# Mutating a minibinder against a glutathione S-transferase family protein

The target was a glutathione S-transferase family protein from Pseudomonadota.

Target sequence: MIDRRIEAEGFASVMEAIRNTVAGLKDCAIAGPHSYAQIQDLIARSKQRVANFYSDLEQSLKTSAYVAGKGFSVADITTLVTIDFAINAISMPIPETAEAVKTWYAKVAARPSSQA

Starting binder sequence: SRKELAEELEEAFERLKNRFAEVHEKYGSIDVDGFEDEEEFDRKLAEVLKELREDLQRLIELIMKLVEEEKKQR

A model of the two together, with the target as the first chain:
């Protein structure tokens, strides 16, 4: 049922790490009229959640060729973008041990539609 | 200001998050049957990917601006 739950957790966790890591957001960790301090321990938990996102994705891709099943779909695209967010925003690439994710990422990225 | 950049960052994040929900709603069930119009389906998904990448790039650019603002406070 719930491929979107996995990517939503990964996507939200990267943003949470950003809110608490980026020095330009000091005292602005929550947008709005009030000041909110960044929380150091939350950075570590957010990164743990991103690692869990990779682990959950790895388990799913061990039994499924694509994120939503046997065929390429929009779920592969949103997951690819989620991974790109983790890589480019918080420098968390696909773990070396995530063989199914690495194979899947190379396959999806090699499609002509993925070549921008 | 930092508060303005923080608000722009949250707007960019919400926009991309809403786009994820929108594309899943519009295309989520179609991917089960990608067969006869496979090339048209791929072109539509290519447009979706391009749009999502543009939104992501904007989000990354805002993050980098906030990093630059911190360096100026030295």
């Amino acid at each position: 049922m719930i491929d979107r739950r996995i990517e939503a957790e990964g996507f939200a966790s990267v943003m949470e790490a950003i809110r608490n890591t980026v020095a330009g957001l000091k005292d602005c960790a929550i947008a709005g009229p009030h000041s909110y301090a960044q929380i150091q321990d939350l950075i570590a938990r957010s990164k743990q959640r991103v690692a869990n996102f990779y682990s959950d994705l790895e388990q799913s891709l061990k039994t499924s060729a694509y994120v939503a099943g046997k065929g390429f779909s929009v779920a592969d695209i949103t997951t690819l973008v989620t991974i790109d967010f983790a890589i480019n925003a918080i420098s968390m690439p696909i773990p070396e041990t995530a063989e199914a994710v690495k194979t899947w990422y190379a396959k999806v990225a090699a499609r002509p539609s993925s070549q921008a | 200001s930092r508060k303005e950049l923080a608000e722009e960052l949250e707007e960019a994040f919400e926009r991309l998050k809403n786009r994820f929900a929108e594309v899943h709603e519009k295309y989520g069930s179609i991917d089960v049957d990608g067969f006869e119009d496979e090339e048209e389906f791929d072109r539509k998904l290519a447009e979706v990917l391009k749009e999502l990448r543009e939104d992501l790039q904007r989000l990354i650019e805002l993050i980098m601006k906030l990093v630059e603002e911190e360096k100026k406070q030295r």

All structures and binding changes described here were computed, and none was observed experimentally.

Mutant 1. The starting binder, the first reference, received R to Q at position 2, E to G at 10, I to W at 63 and E to F at 70. The modelled interface deteriorated. In helix 1, Q2 lost the hydrogen bond to the backbone of target K26, and G10 gave up the salt bridge to target R19. In helix 2, the larger W63 reached beyond target I18 to T21, V22 and A89, but this apparently did not make up for the losses.

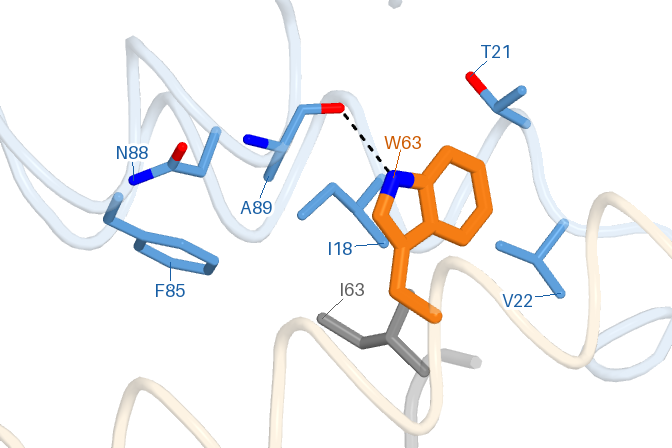
I to W at binder position 63 near target I18, T21, V22 and A89, with the old side chain gray, the new one orange and target residues blue. The close-ups each come from a single predicted structure, whose polar contacts are dashed; a bond that most other predictions lack is treated as absent in the text.

Mutant 2. The mutations were K to Y at position 3, E to D at 10, H to T at 24 and D to Y at 42. Predicted affinity stayed about level. The shorter D10 kept the salt bridge to target R19, while Y42 in helix 2 traded its salt bridge to target R111 for a hydrogen bond and contact with F72. T24 in helix 1 lost histidine's hydrogen bonds to target E7 and T78, so these were either dispensable or compensated. The reference was retained.

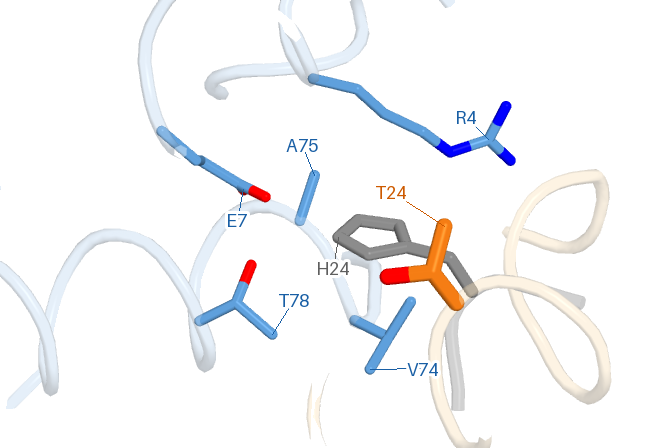
H to T at binder position 24, with target R4, E7, A75 and T78.

Mutant 3. Combining A to K at position 6, E to L at 10, L to Q at 59 and E to A at 70 gave a design that ranked lower. Uncharged L10 could not pair with target R19 and lay against L25 and C28 instead. In helix 2, polar Q59 largely withdrew from the ring of target F85. The whole binder also shifted, making blame hard to assign.

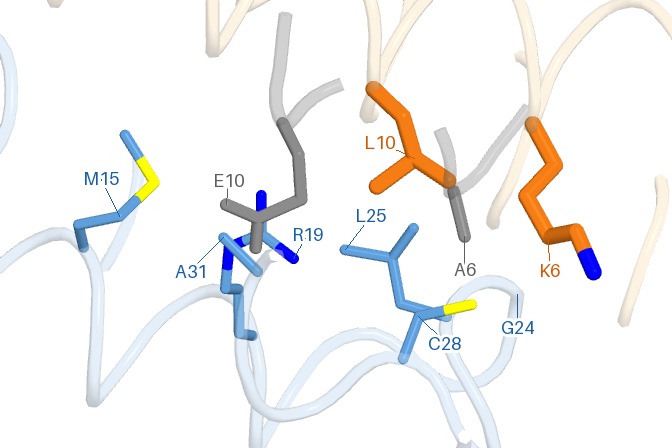
E to L at binder position 10 and A to K at 6, with target R19, L25, C28 and A31.

Mutant 4. This design carried A to M at position 21, F to H at 41, L to D at 49 and R to D at 53. Predicted affinity fell. In helix 2, D49 hydrogen-bonded to target S113 but placed a charge against nonpolar I77. D53 lost arginine's bond to the backbone of target S114 and sat near the like-charged D84. Both aspartates were plausibly unfavorable there.

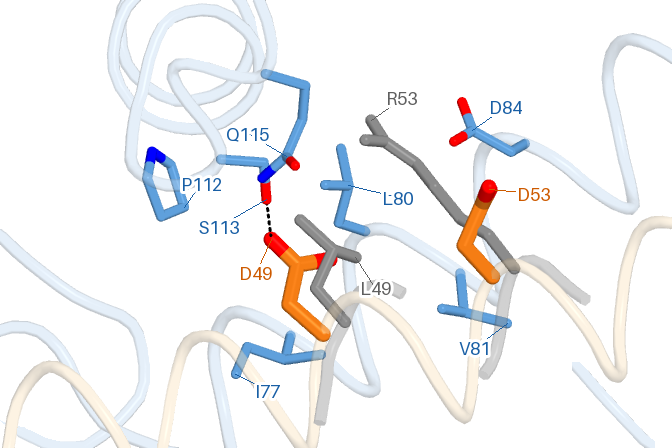
L to D at binder position 49 and R to D at 53, with target I77, D84 and S113.

Mutant 5. R to G at position 2, F to L at 20, H to F at 24 and R to I at 53 were predicted to diminish binding sharply. G2 and I53 lost the arginines' bonds to the target backbone at K26 and S114. In helix 1, L20 no longer reached target V81, and the phenyl ring of F24 could not hydrogen-bond to target E7 or T78. Since threonine had been tolerated at 24, the ring's bulk or the accompanying losses may have mattered more than those bonds.

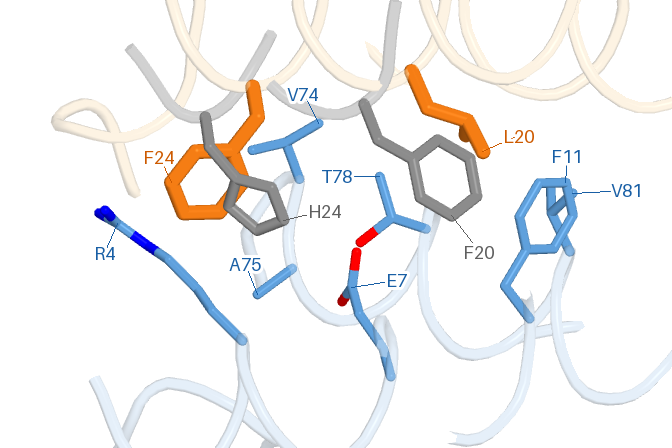
H to F at binder position 24 and F to L at 20, with target E7, F11, T78 and V81.

Mutant 6. With K to F at position 3, Y to V at 27, D to M at 31 and L to N at 66, the modelled interface deteriorated greatly. F3 lost contact with target C28, while V27 still met target V74. Late in helix 2, L66 had covered target G24 and L25, whereas N66 touched V22 and bonded to the backbone of A23 and G24. Those bonds may have been poor compensation for the lost hydrophobic cover.

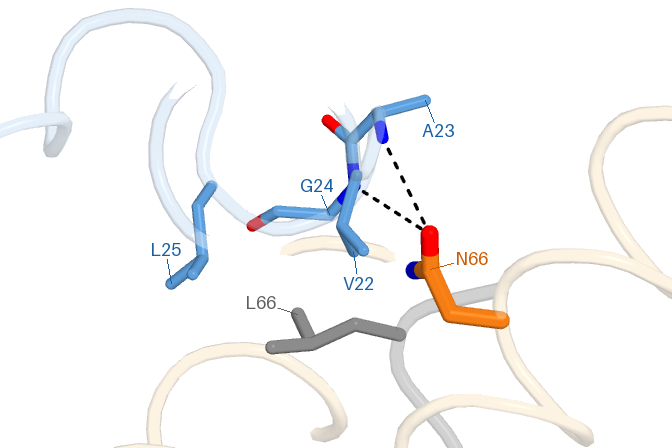
L to N at binder position 66, with target V22, A23, G24 and L25.

Mutant 7. The binder took E to D at position 10, L to W at 59, I to L at 60 and M to N at 64. It ranked lower. D10 again held target R19. W59 extended from target F85 to M15 and I18, while L60 let go of F85. Elsewhere, binder L9 lost target M15 and binder L56 lost target V81, suggesting that the bulky indole displaced existing packing.

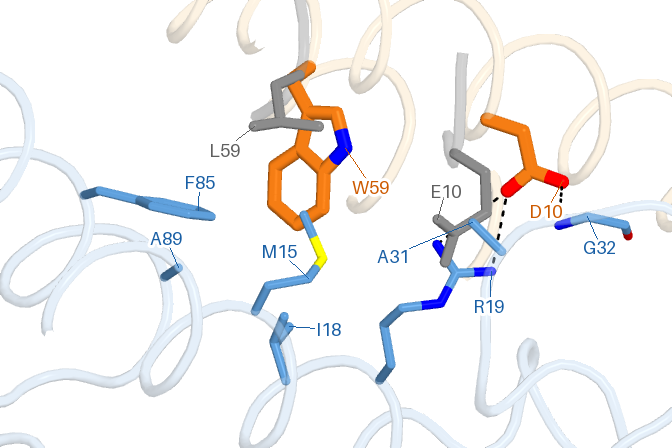
E to D at binder position 10 and L to W at 59, with target M15, I18, R19 and F85.

Mutant 8. The mutations were F to Y at position 13, F to M at 20, V to G at 23 and L to E at 56. Predicted affinity rose, and this became the reference. In helix 1, Y13 preserved the aromatic contact with target F11 and M15, flexible M20 stayed against F11 and T78, and G23 mostly released V74. In helix 2, E56 gained a hydrogen bond to the backbone of target F85 but approached the like-charged D84. These mixed changes did not clearly explain the gain.

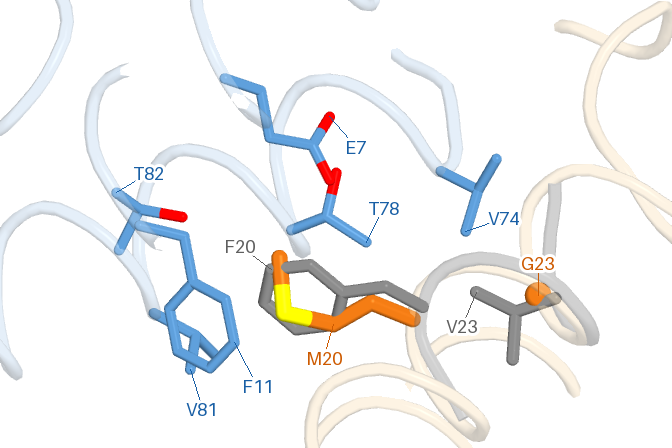
F to M at binder position 20 and V to G at 23, with target F11, V74 and T78.

Mutant 9. M to L at position 20, G to T at 28, L to V at 45 and E to Q at 70 were predicted to diminish binding. L20 added contact with target V81, but the shorter V45 in helix 2 lost target S73 and V74, and Q70 lost target G24. The binder's connecting loop also lost the backbone hydrogen bond from its V32 to target F72. A looser hold around F72 was one possible cause.

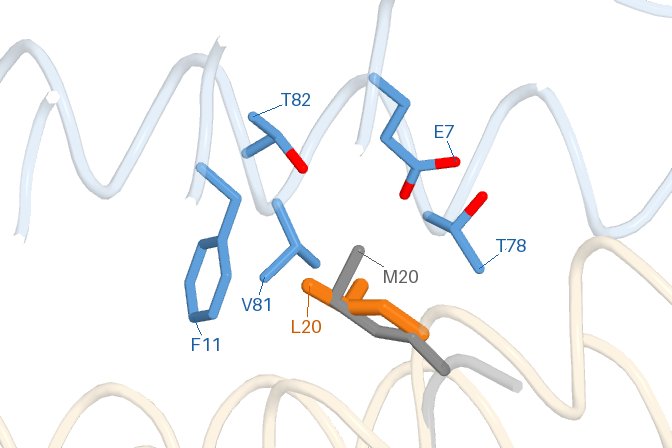
M to L at binder position 20, with target F11, T78 and V81.

Mutant 10. After K to R at position 3, F to A at 35, I to L at 60 and E to D at 70, the modelled interface improved, and the design became the reference. R3 bonded to the backbone of target G32 instead of P33, L60 and D70 kept their predecessors' partners, and A35 in the loop remained off the interface. The gain may have been indirect: binder D33 now engaged the backbone of target F72 and formed a salt bridge with R111, while binder D42 bonded to target S113.

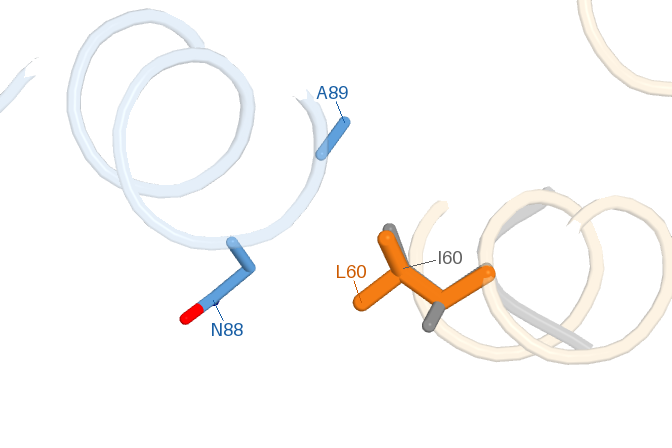
I to L at binder position 60, with target N88 and A89.

Mutant 11. This design combined R to Q at position 3, D to E at 31, L to A at 45 and I to Q at 63. Predicted affinity fell steeply. Q3 preserved the bond to target G32, but E31 in the loop loosened from target G71, and Q63 left the hydrophobic target I18 for V22 and the A89 backbone. L45 had nestled among target F72, S73, V74 and I77. Alanine hardly reached this patch, probably leaving a gap.

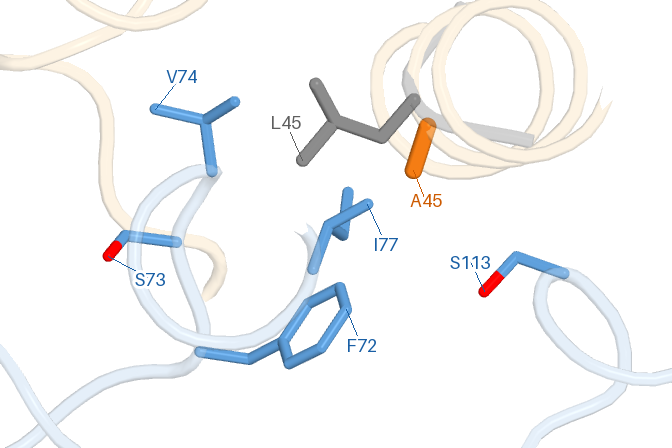
L to A at binder position 45, with target F72, S73, V74 and I77.

Mutant 12. Y to L at position 13, I to V at 30, L to A at 45 and L to V at 66 produced a design that ranked far lower. L13 kept target M15 but lost the aromatic partner F11. A45 retained only target F72, and binder D33 lost its links to target F72 and R111. Because V66 still covered target G24 and L25, the smaller side chains at 13 and 45 were likelier causes.

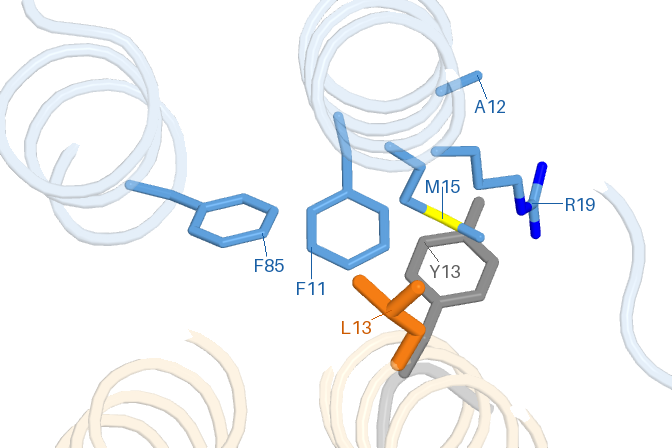
Y to L at binder position 13, with target F11 and M15.

Mutant 13. The mutations E to Q at position 10, L to D at 16, V to F at 32 and R to L at 53 were predicted to diminish binding greatly. Q10 kept glutamate's shape but lacked the charge to pair with target R19. D16 in helix 1 set a carboxylate against the nonpolar ring of target F11. F32 lost the loop's backbone bond to target F72, and L53 lost the bond to target S114. Any of these could have contributed.

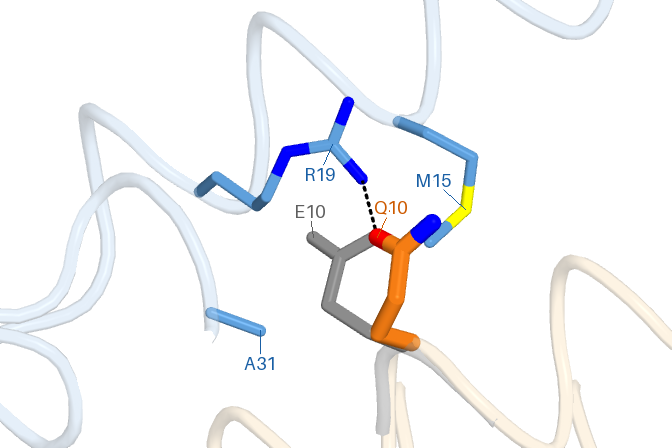
E to Q at binder position 10, with target R19 and A31.

Mutant 14. The reference was given Y to W at position 13, A to P at 21, E to M at 56 and L to A at 60. The modelled interface deteriorated severely. W13 added target A12 and F85 to its partners, and M56 exchanged the bond to the target F85 backbone for contact with V81. However, A60 no longer reached target N88 and A89. Proline, which lacks a backbone amide hydrogen, may also have strained helix 1.

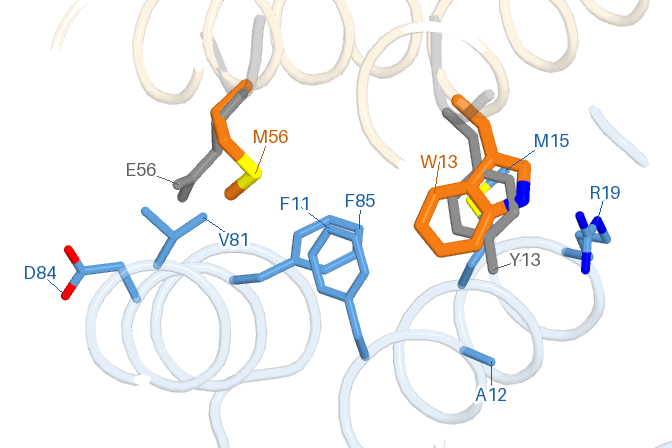
Y to W at binder position 13 and E to M at 56, with target F11, A12, M15, V81 and F85.

Mutant 15. D to E at position 31, V to A at 32, K to R at 50 and E to A at 56 left predicted affinity essentially unchanged, and the reference stood. E31 still touched target G71, and R50 stayed clear of the target. A32 kept the bond to target F72, which used only backbone atoms. A56 gave up the bond to target F85 but also removed the charge beside D84, effects that may have cancelled.

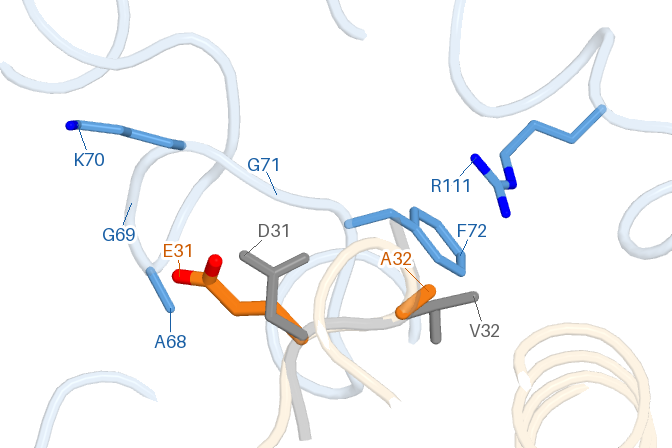
D to E at binder position 31 and V to A at 32, with target G71 and F72.

Mutant 16. With H to Y at position 24, L to A at 52, I to V at 63 and L to Y at 66, the design ranked much lower. Y24 kept the hydrogen bond to target T78 but lost R4 and E7. V63 still met target I18, whereas A52 in helix 2 scarcely reached target V81 and Y66 left target G24 and L25. Lost aliphatic packing and poorly fitting rings were plausible causes.

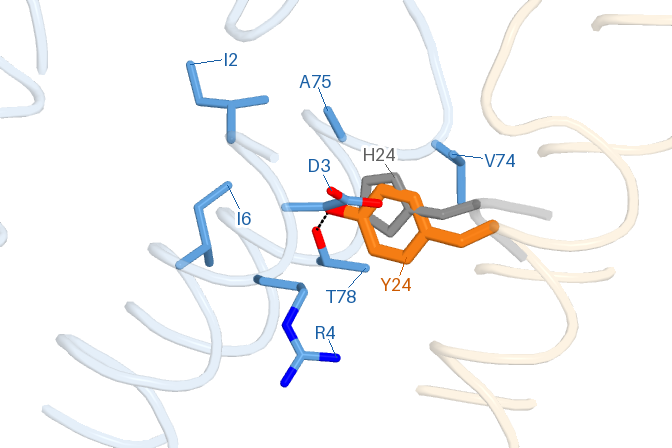
H to Y at binder position 24, with target D3, R4, V74, A75 and T78.

The best design was mutant 10, which also carried the mutations of mutant 8 and ranked higher than the starting binder.

Final binder sequence: SRRELAEELEEAYERLKNRMAEGHEKYGSIDVDGAEDEEEFDRKLAEVLKELREDEQRLLELIMKLVEEDKKQR

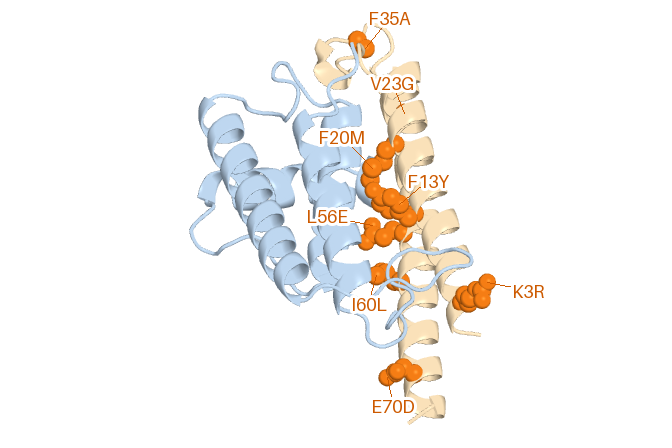
The whole final complex, with the target pale blue, the binder pale orange and side chains that differ from the start as orange spheres.

Because mutations always came in groups, the preferences at individual positions remain inferences. The predictions favor a hydrophobic face of well-fitted side chains. On helix 1, this means tyrosine or phenylalanine at 13, leucine at 16 and methionine at 20 around target F11 and M15. On helix 2, it means leucines at 45, 49 and 52 along target F72, I77 and V81, and medium-sized aliphatic residues at 59, 60, 63 and 66 against target F85, A89, I18 and L25.

Around that face, the predictions favor an acidic residue at 10 for target R19, arginines at 2 and 53 for the target backbone, and histidine at 24, where threonine was tolerated. They also favor a loop that pairs with the backbone of target F72 and brings binder D33 to target R111. They disfavor alanine at 45, 52 or 60, aspartate at 16, 49 or 53, larger rings at 24, 59, 63 or 66, and proline within helix 1.